How does an antibody hold a surface where greasy side chains lie among charged ones? That is the problem posed by this site on RsfS, the bacterial ribosomal silencing factor. A loop rich in phenylalanine adjoins strands and helices bearing more aromatic rings, with arginines and acidic residues scattered between them.

Here is the target: MTQIHDPVRLTPQELARLAAETAADAMATDIQVLDLTRFTPFFDLFVVCTADNTRQLRALVTHLSEALDEAGATQLRVEGEPETGWVILDYGSVVIHLFTPDQRSYYRLEEHWASAPRVLVIQ

And here is the starting antibody Fv: VH: QVQLVQSGAEVKKPGSSVKVSCKASGYTFSFYAISWVRQAPGQGLEWIGGILILLGRINYNAKFQGRVTITVDKSTTTAYMELSSLRSEDTAVYFCARMDFFFSNREMDVWGQGTTVTVSS VL: DIQMTQSPSSLSASVGDRVTITCKASQSVSENLAWYQQKPGKAPKFLIYAADKRASGVPDRFSGSGSGTDFTLTISSLQPEDFATYFCQQLSSSPLTFGQGTKLEIK

Computed backbone of the complex, before any changes:
Amino acid sequence: MTQIHDPVRLTPQELARLAAETAADAMATDIQVLDLTRFTPFFDLFVVCTADNTRQLRALVTHLSEALDEAGATQLRVEGEPETGWVILDYGSVVIHLFTPDQRSYYRLEEHWASAPRVLVIQ
Amino acid sequence: QVQLVQSGAEVKKPGSSVKVSCKASGYTFSFYAISWVRQAPGQGLEWIGGILILLGRINYNAKFQGRVTITVDKSTTTAYMELSSLRSEDTAVYFCARMDFFFSNREMDVWGQGTTVTVSS
Amino acid sequence: DIQMTQSPSSLSASVGDRVTITCKASQSVSENLAWYQQKPGKAPKFLIYAADKRASGVPDRFSGSGSGTDFTLTISSLQPEDFATYFCQQLSSSPLTFGQGTKLEIK
Repeated sequence: MTQIHDPVRLTPQELARLAAETAADAMATDIQVLDLTRFTPFFDLFVVCTADNTRQLRALVTHLSEALDEAGATQLRVEGEPETGWVILDYGSVVIHLFTPDQRSYYRLEEHWASAPRVLVIQ
Repeated sequence: QVQLVQSGAEVKKPGSSVKVSCKASGYTFSFYAISWVRQAPGQGLEWIGGILILLGRINYNAKFQGRVTITVDKSTTTAYMELSSLRSEDTAVYFCARMDFFFSNREMDVWGQGTTVTVSS
Repeated sequence: DIQMTQSPSSLSASVGDRVTITCKASQSVSENLAWYQQKPGKAPKFLIYAADKRASGVPDRFSGSGSGTDFTLTISSLQPEDFATYFCQQLSSSPLTFGQGTKLEIK
């Protein structure tokens, strides 16, 4: 007898881990997951990744969006274009920042979150 | 220097709308939130809502949901708060304030000078 | 919503006095507590963050303490410019909420 199950939803931690692992599998580098839960009530985790160039960044946006959609995550919005070297994938409790190397160095987003614990790091 | 400069005082009739501007300067606009706070005469501070500018994410105090709209113009580094269906109880000084949500300490560290909104018949 | 209750609502004091203002949260806010000073006709001025850390430029006569639900602002030796209204604010949960204020008046 088949039982009807409640929808399975990823926790923020599971979603961030999946995003980080998917990005690593797609050859992204300098992957960090920052725990923001003690800093703001508005979101839980940032995932920050580097793609080598704008072409890889575009591919990474596509791969992450597809993988997270298949896992049942709802993408609320996408900010930025791959050509600019900074794209944001907003999943509500988890926000994914994808940079080219020069844009990551220019904005230094991690320095603004220096006090936030890094709960996952993939070189 | 970090500065928030608000639009001038407004006198409005009940049922109308008001839109207050908040021009930011001296910092990277996108890396901060802008909150709106009001203070009725002789009363305390009430948070209306705010925008996480980097994410375009807006949060409203449920008390104002449906009557308030917060927007930003990144090109002019200006935030706006529009309150509709004004009542006499909406008479207050309206402040914008910057919040630093990127660091461990998330407080309203820089405030605009305030905009007095008077709602009378 | 997290209710922030300040005590006292007002007090009178003299220059040189030590004063203490308390702030109680209806549930734990950890250390996510700020204090502001407001003078009549002015915007609030940021004083204390993370419950016990002074903002840049704030004199060391101002100190904060507490964690969880119970917080204190202390002014160790009042100066003439310290007569103002003081607010606490929690930053742990949306909506962000303020205490009702404590008016500090010259005796």

Numbering runs sequentially along each chain. Every structure here, and every verdict on binding, is computed rather than measured.

At the outset, heavy-chain CDR-H2 lays leucines against the target's Phe43, Trp86, Ile88 and Val95, while CDR-H3 reaches its Phe46, His112 and Trp113. Light-chain Glu31 pairs with target Arg38. Each new design is made from, and compared with, the best so far, which we call the working design.

Should heavy-chain Leu55→Ala/Ser104→Glu be adopted, the target is predicted to be held more weakly. Leu55, in CDR-H2, rests on target Phe43 and Val95, whereas Ser104, in CDR-H3, has no steady partner. The variant cannot be placed reliably on the target. Lost hydrophobic surface could be responsible, but so could the added charge.

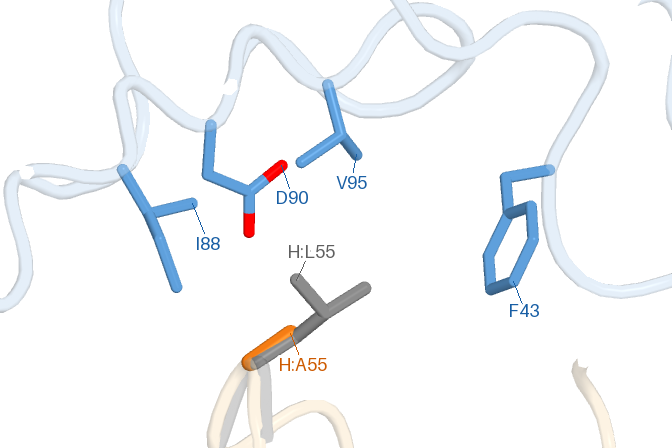
Heavy-chain Leu55→Ala is overlaid on the earlier pose near target Phe43 and Val95, with the old side chain gray, the new one orange and target residues blue. Dashes in these pictures mark polar contacts in a single prediction; only those that persist from model to model count as bonds in the text.

The light-chain Leu96→Gly mutation compromises predicted affinity. This CDR-L3 leucine only grazes target Pro41, and with glycine no trustworthy pose emerges. So small a contact hardly explains the loss; perhaps removing the side chain leaves the antibody loop less well supported.

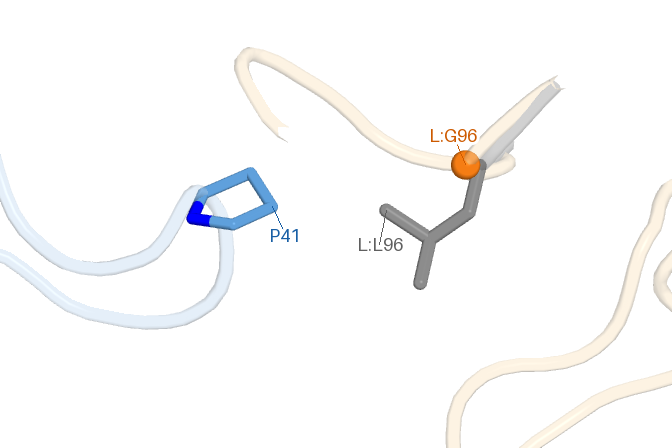
Light-chain Leu96→Gly is overlaid on the earlier pose beside target Pro41.

The binder bearing light-chain Leu96→Phe is modelled to stick about as well as the working design. The ring reaches target Phe42, while heavy-chain Leu55 gains a backbone hydrogen bond to target Arg77 and heavy-chain Lys74 a salt bridge to target Glu79. These contacts bring no clear advantage. Either large hydrophobic residue seems to serve, and leucine stays.

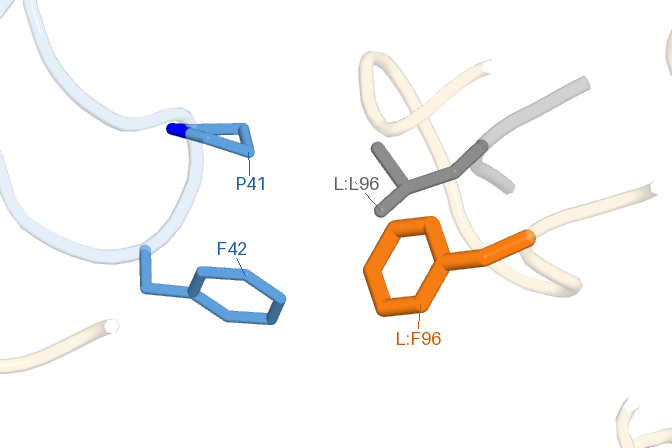
Light-chain Leu96→Phe appears with target Pro41 and Phe42.

The heavy-chain Leu55→Phe/light-chain Glu31→Arg variant, set against the working design, is a weaker binder by prediction, and its pose is uncertain. One change puts a larger ring where leucine met target Phe43 and Val95. The other replaces the CDR-L1 partner of target Arg38 with a like charge. Crowding and repulsion are both plausible, and we cannot separate them.

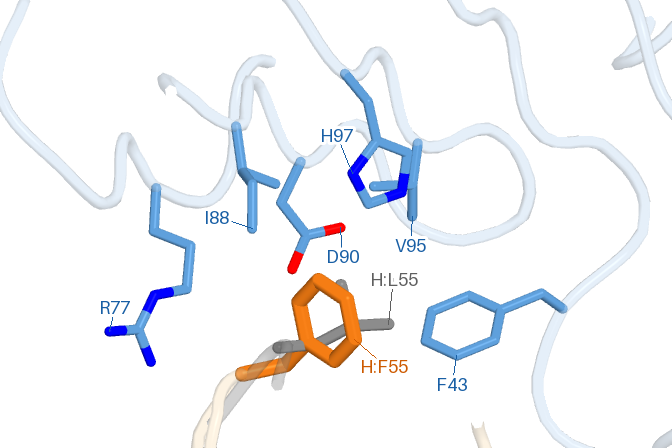
Heavy-chain Leu55→Phe is shown among target Phe43, Ile88, Asp90 and Val95.

Heavy-chain Arg106→Tyr is expected to leave affinity essentially intact. In CDR-H3, the arginine leans on target Phe39, whereas tyrosine lies against Thr40, Phe42 and Phe43 of the same target loop. This looks like an even trade of packing, and we keep arginine.

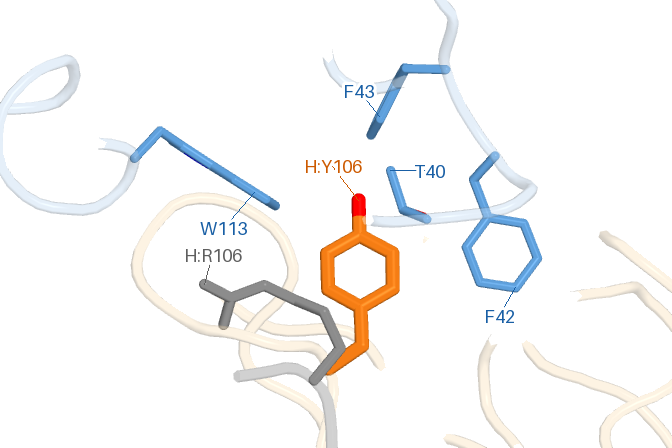
Heavy-chain Arg106→Tyr is shown near target Thr40, Phe42 and Phe43, with the old binder overlaid on the new pose.

For heavy-chain Phe102→Leu, the computed verdict is a large improvement. The phenylalanine, in CDR-H3, sits against target Phe46 and Trp113. Leucine meets target Trp86 instead and keeps the backbone hydrogen bond to Trp113. Next door, heavy-chain Phe103 gains target Tyr107, although heavy-chain Asn59 loses target Phe42. A smaller, still hydrophobic side chain may let the loop settle more comfortably among the target's rings. This becomes the working design.

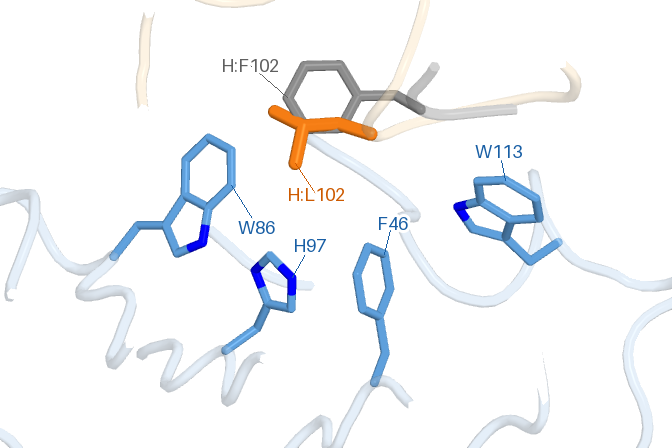
Heavy-chain Phe102→Leu is shown with target Phe46, Trp86 and Trp113, the old binder overlaid on the new pose.

Should light-chain Ser30→Tyr/Asn32→Val be adopted, we expect the target to be held more tightly. In CDR-L1, Ser30 has no lasting contact, while Asn32 hydrogen-bonds to the backbone of target Arg38. Afterwards, tyrosine lies against that arginine and valine against target Phe39, and heavy-chain Asn105 picks up target Trp113. The new packing apparently outweighs the lost hydrogen bond, though neither change can take the credit alone. We carry both forward.

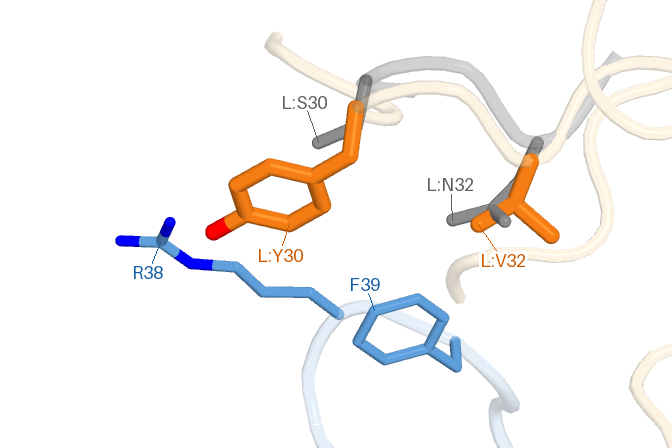
Light-chain Ser30→Tyr/Asn32→Val appears beside target Arg38 and Phe39.

The light-chain Tyr30→Trp mutation leaves predicted affinity about where it is. Both rings rest on target Arg38, as flat aromatic faces often do with arginine. The larger ring seems to add nothing useful, so tyrosine remains.

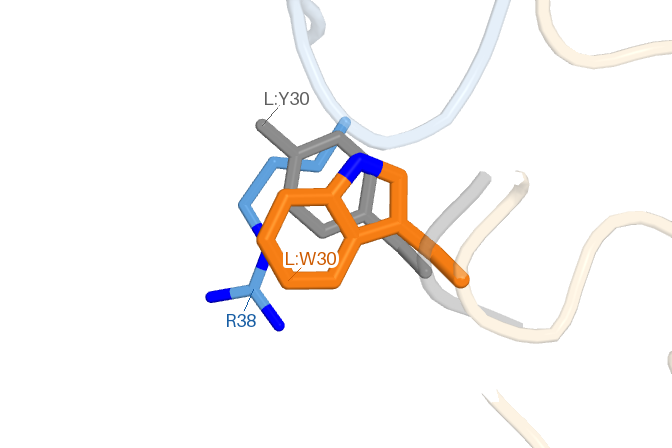
Light-chain Tyr30→Trp is shown with target Arg38.

The binder bearing heavy-chain Arg57→Tyr/Leu102→Lys is predicted to stick far worse than the working design. Arg57, in CDR-H2, forms a salt bridge with target Asp90, hydrogen-bonds to the backbone of target Phe42 and Gly92, and presses against Phe43 and Gly92. Tyrosine cannot reproduce that charged network, and lysine brings a charge to the CDR-H3 position beside target Trp113. No dependable pose results, and either change could account for the damage.

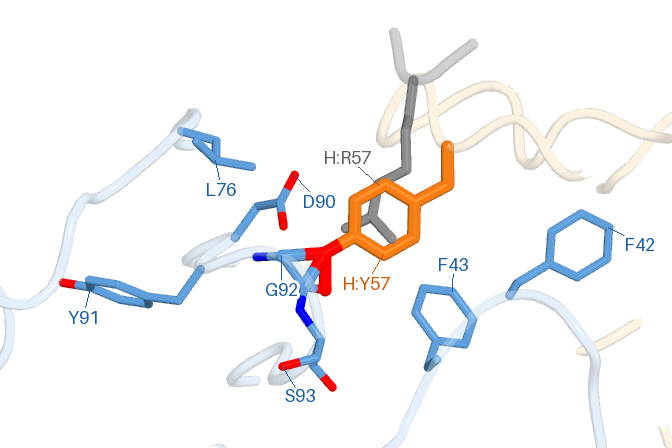
Heavy-chain Arg57→Tyr is shown among target Phe42, Phe43, Asp90 and Gly92.

The heavy-chain Phe103→Leu variant is computed to be a far weaker binder than the working design. This CDR-H3 ring nestles among target Trp86, Tyr107, Leu109 and His112. Leucine keeps no steady contact, and heavy-chain Met99 also loses target Phe42. The very substitution that helps at position 102 is costly one residue along, where a ring's breadth is probably needed to span the patch.

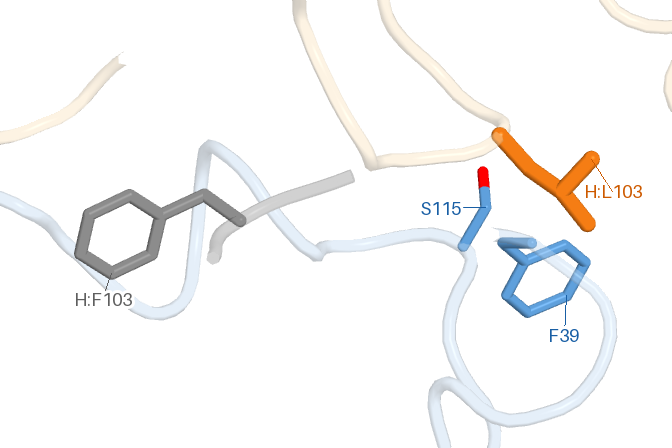
Heavy-chain Phe103→Leu is shown with target Phe39 and Ser115, the old binder overlaid on the new pose.

Heavy-chain Phe101→Met is expected to lower affinity. This CDR-H3 phenylalanine touches both Phe42 and Phe43 of the target, and methionine keeps only Phe42. Heavy-chain Leu52 and Met99 lose their own contacts with that residue. Heavy-chain Leu102 gains target Phe46 and light-chain Ser94 gains target Pro41, but these apparently cannot make up for a loosened aromatic cluster.

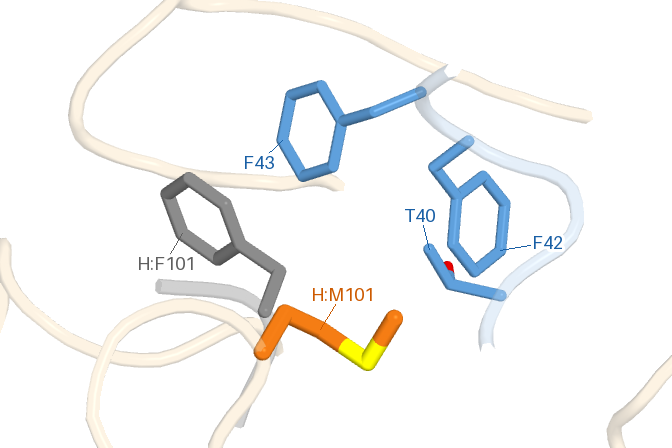
Heavy-chain Phe101→Met appears with target Thr40, Phe42 and Phe43.

For heavy-chain Phe101→Lys, the prediction is impaired binding. Lysine gives up both target phenylalanines and merely brushes target Tyr107. Heavy-chain Phe103 loses target Tyr107 and Leu109, and heavy-chain Asn105 loses target Trp113. New contacts form from heavy-chain Leu55 to target Arg77 and from light-chain Ser92 to the backbone of target Arg38, without rescuing the design. Taken with methionine, this suggests that a flexible chain, neutral or charged, is a poor substitute for the ring.

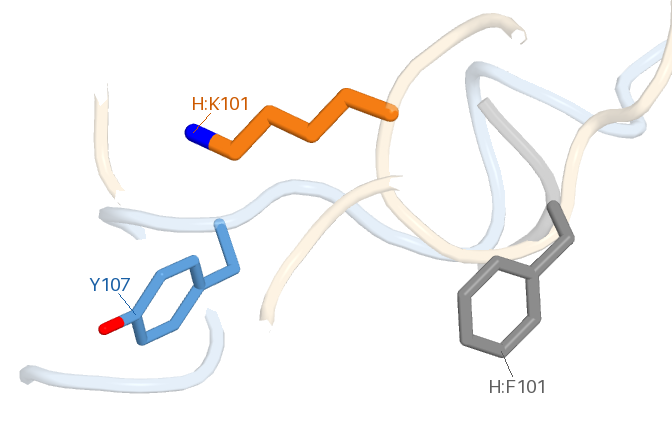
Heavy-chain Phe101→Lys is shown near target Tyr107, with the old binder overlaid on the new pose.

Should heavy-chain Leu54→Asp/Leu55→His be adopted, the target is expected to be held far more weakly. Leu54 rests on target Glu79 and Ile88, and Leu55 on target Phe43; the variant finds no convincing pose. Making this stretch of CDR-H2 polar may sacrifice hydrophobic packing while setting an acid against Glu79, but each change's share is unknown.

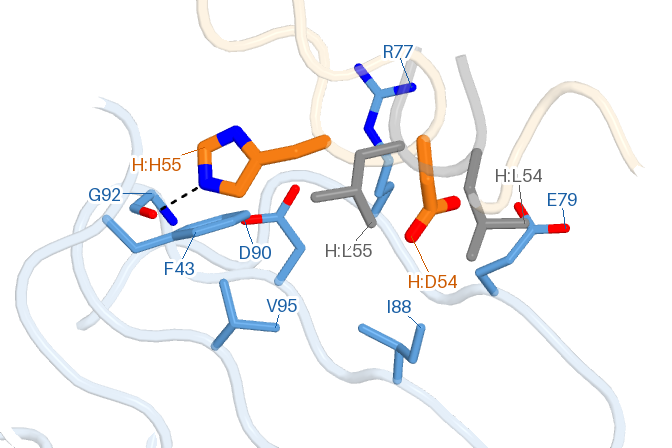
Heavy-chain Leu54→Asp/Leu55→His is shown among target Phe43, Arg77, Glu79 and Ile88.

The light-chain Ser92→Asp mutation reduces modelled affinity. In CDR-L3, serine skims target Thr40 and Pro41, and aspartate does likewise while also grazing target Thr37. The contacts do not explain the loss. One possibility is the cost of partly shielding a charge from water without giving it a partner.

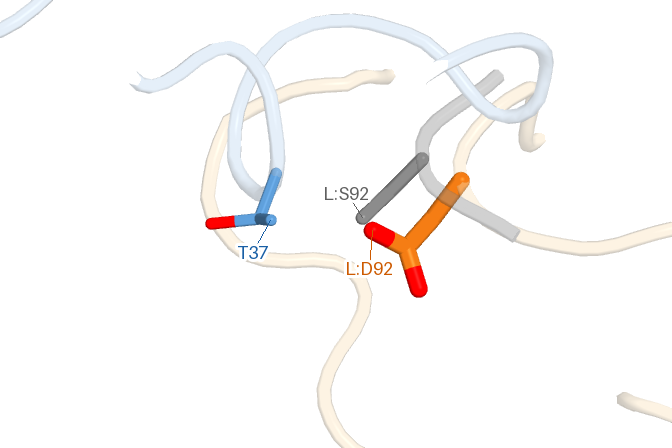
Light-chain Ser92→Asp appears beside target Thr37.

The binder bearing light-chain Val32→Thr/Leu91→Tyr is predicted to hold on about as well as the working design. Threonine, branched like valine, keeps the contact with target Phe39. In CDR-L3, tyrosine stays at the fringe of target Phe39, Thr40 and Pro41, just as leucine does. Similar contacts fit the similar outcome, and we take neither change forward.

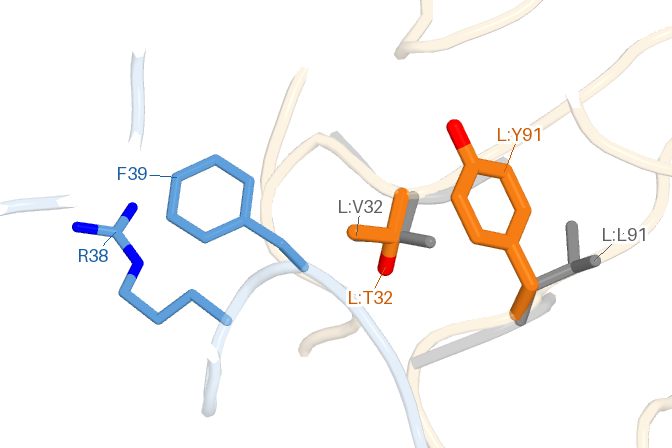
Light-chain Val32→Thr/Leu91→Tyr is shown with target Arg38 and Phe39.

Set against the working design, the heavy-chain Asn105→Trp variant is computed to be a weaker binder. The asparagine, in CDR-H3, lies against target Trp113, while the much larger tryptophan finds no stable partner. Light-chain Ser92 and Ser94 gain contacts with target Arg38 and Pro41 respectively, but heavy-chain Leu52 and Met99 lose target Phe42. The extra bulk may shift how the antibody sits.

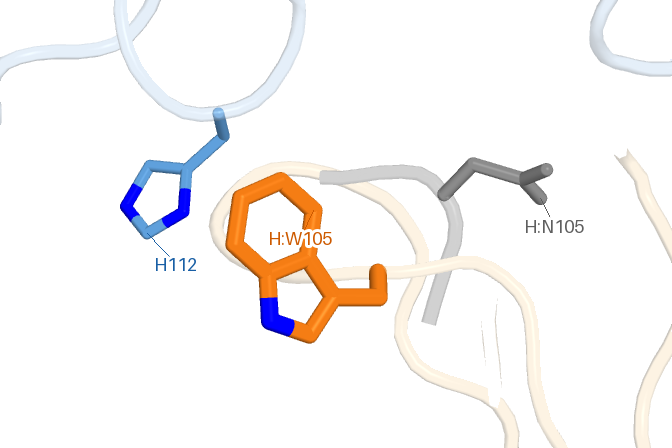
Heavy-chain Asn105→Trp is shown near target His112, with the old binder overlaid on the new pose.

Light-chain Ser94→Leu is expected to raise affinity greatly. The serine, in CDR-L3, scarcely reaches target Pro41, whereas leucine lies against both Pro41 and Phe42. Those two rings offer a nonpolar surface that a longer, hydrophobic side chain can presumably cover much better. We keep this change.

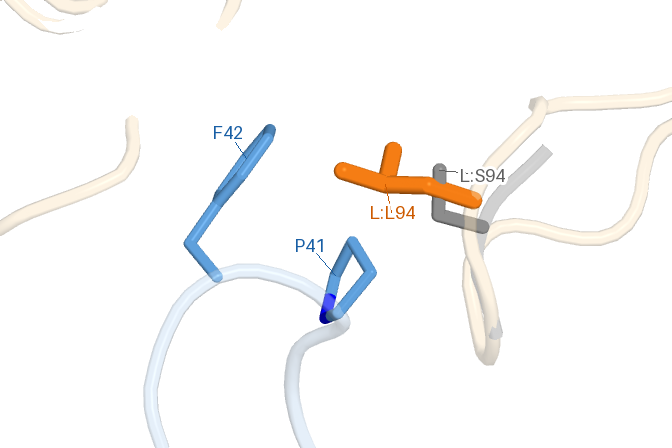
Light-chain Ser94→Leu appears with target Pro41 and Phe42.

The best design of the series therefore combines heavy-chain Phe102→Leu with light-chain Ser30→Tyr/Asn32→Val/Ser94→Leu. It is predicted to bind far better than the start, with a confidently modelled interface.

Its sequence is: VH: QVQLVQSGAEVKKPGSSVKVSCKASGYTFSFYAISWVRQAPGQGLEWIGGILILLGRINYNAKFQGRVTITVDKSTTTAYMELSSLRSEDTAVYFCARMDFLFSNREMDVWGQGTTVTVSS VL: DIQMTQSPSSLSASVGDRVTITCKASQSVYEVLAWYQQKPGKAPKFLIYAADKRASGVPDRFSGSGSGTDFTLTISSLQPEDFATYFCQQLSSLPLTFGQGTKLEIK

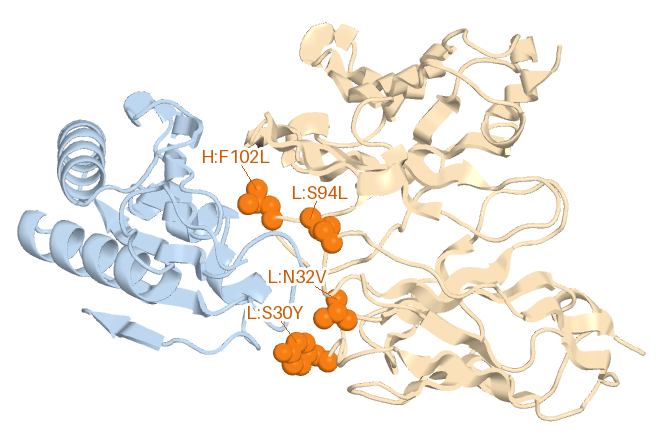
The whole final complex shows the target in pale blue and the binder in pale orange, with side chains that differ from the start as orange spheres.

So what does this target want from a binder? The predictions favor a hydrophobic heavy-chain CDR-H3 with carefully matched shapes: a ring at 101 for target Phe42 and Phe43, leucine at 102 beside target Trp86, and a ring at 103 among target Trp86, Tyr107, Leu109 and His112. At heavy-chain 105, asparagine is preferred to tryptophan. In heavy-chain CDR-H2, they favor keeping leucines at 54 and 55 and the arginine at 57 that pairs with target Asp90, although that evidence comes entirely from paired changes.

On the light chain, they favor covering the target loop from Arg38 to Phe42, with leucine at 94 and, judged as a pair, an aromatic residue at 30 and a small branched one at 32. Light-chain 96 accepts leucine or phenylalanine. The predictions argue against glycine there, against aspartate at light-chain 92, against making both heavy-chain 54 and 55 polar, and against trading the rings at heavy-chain 101 and 103 for flexible side chains.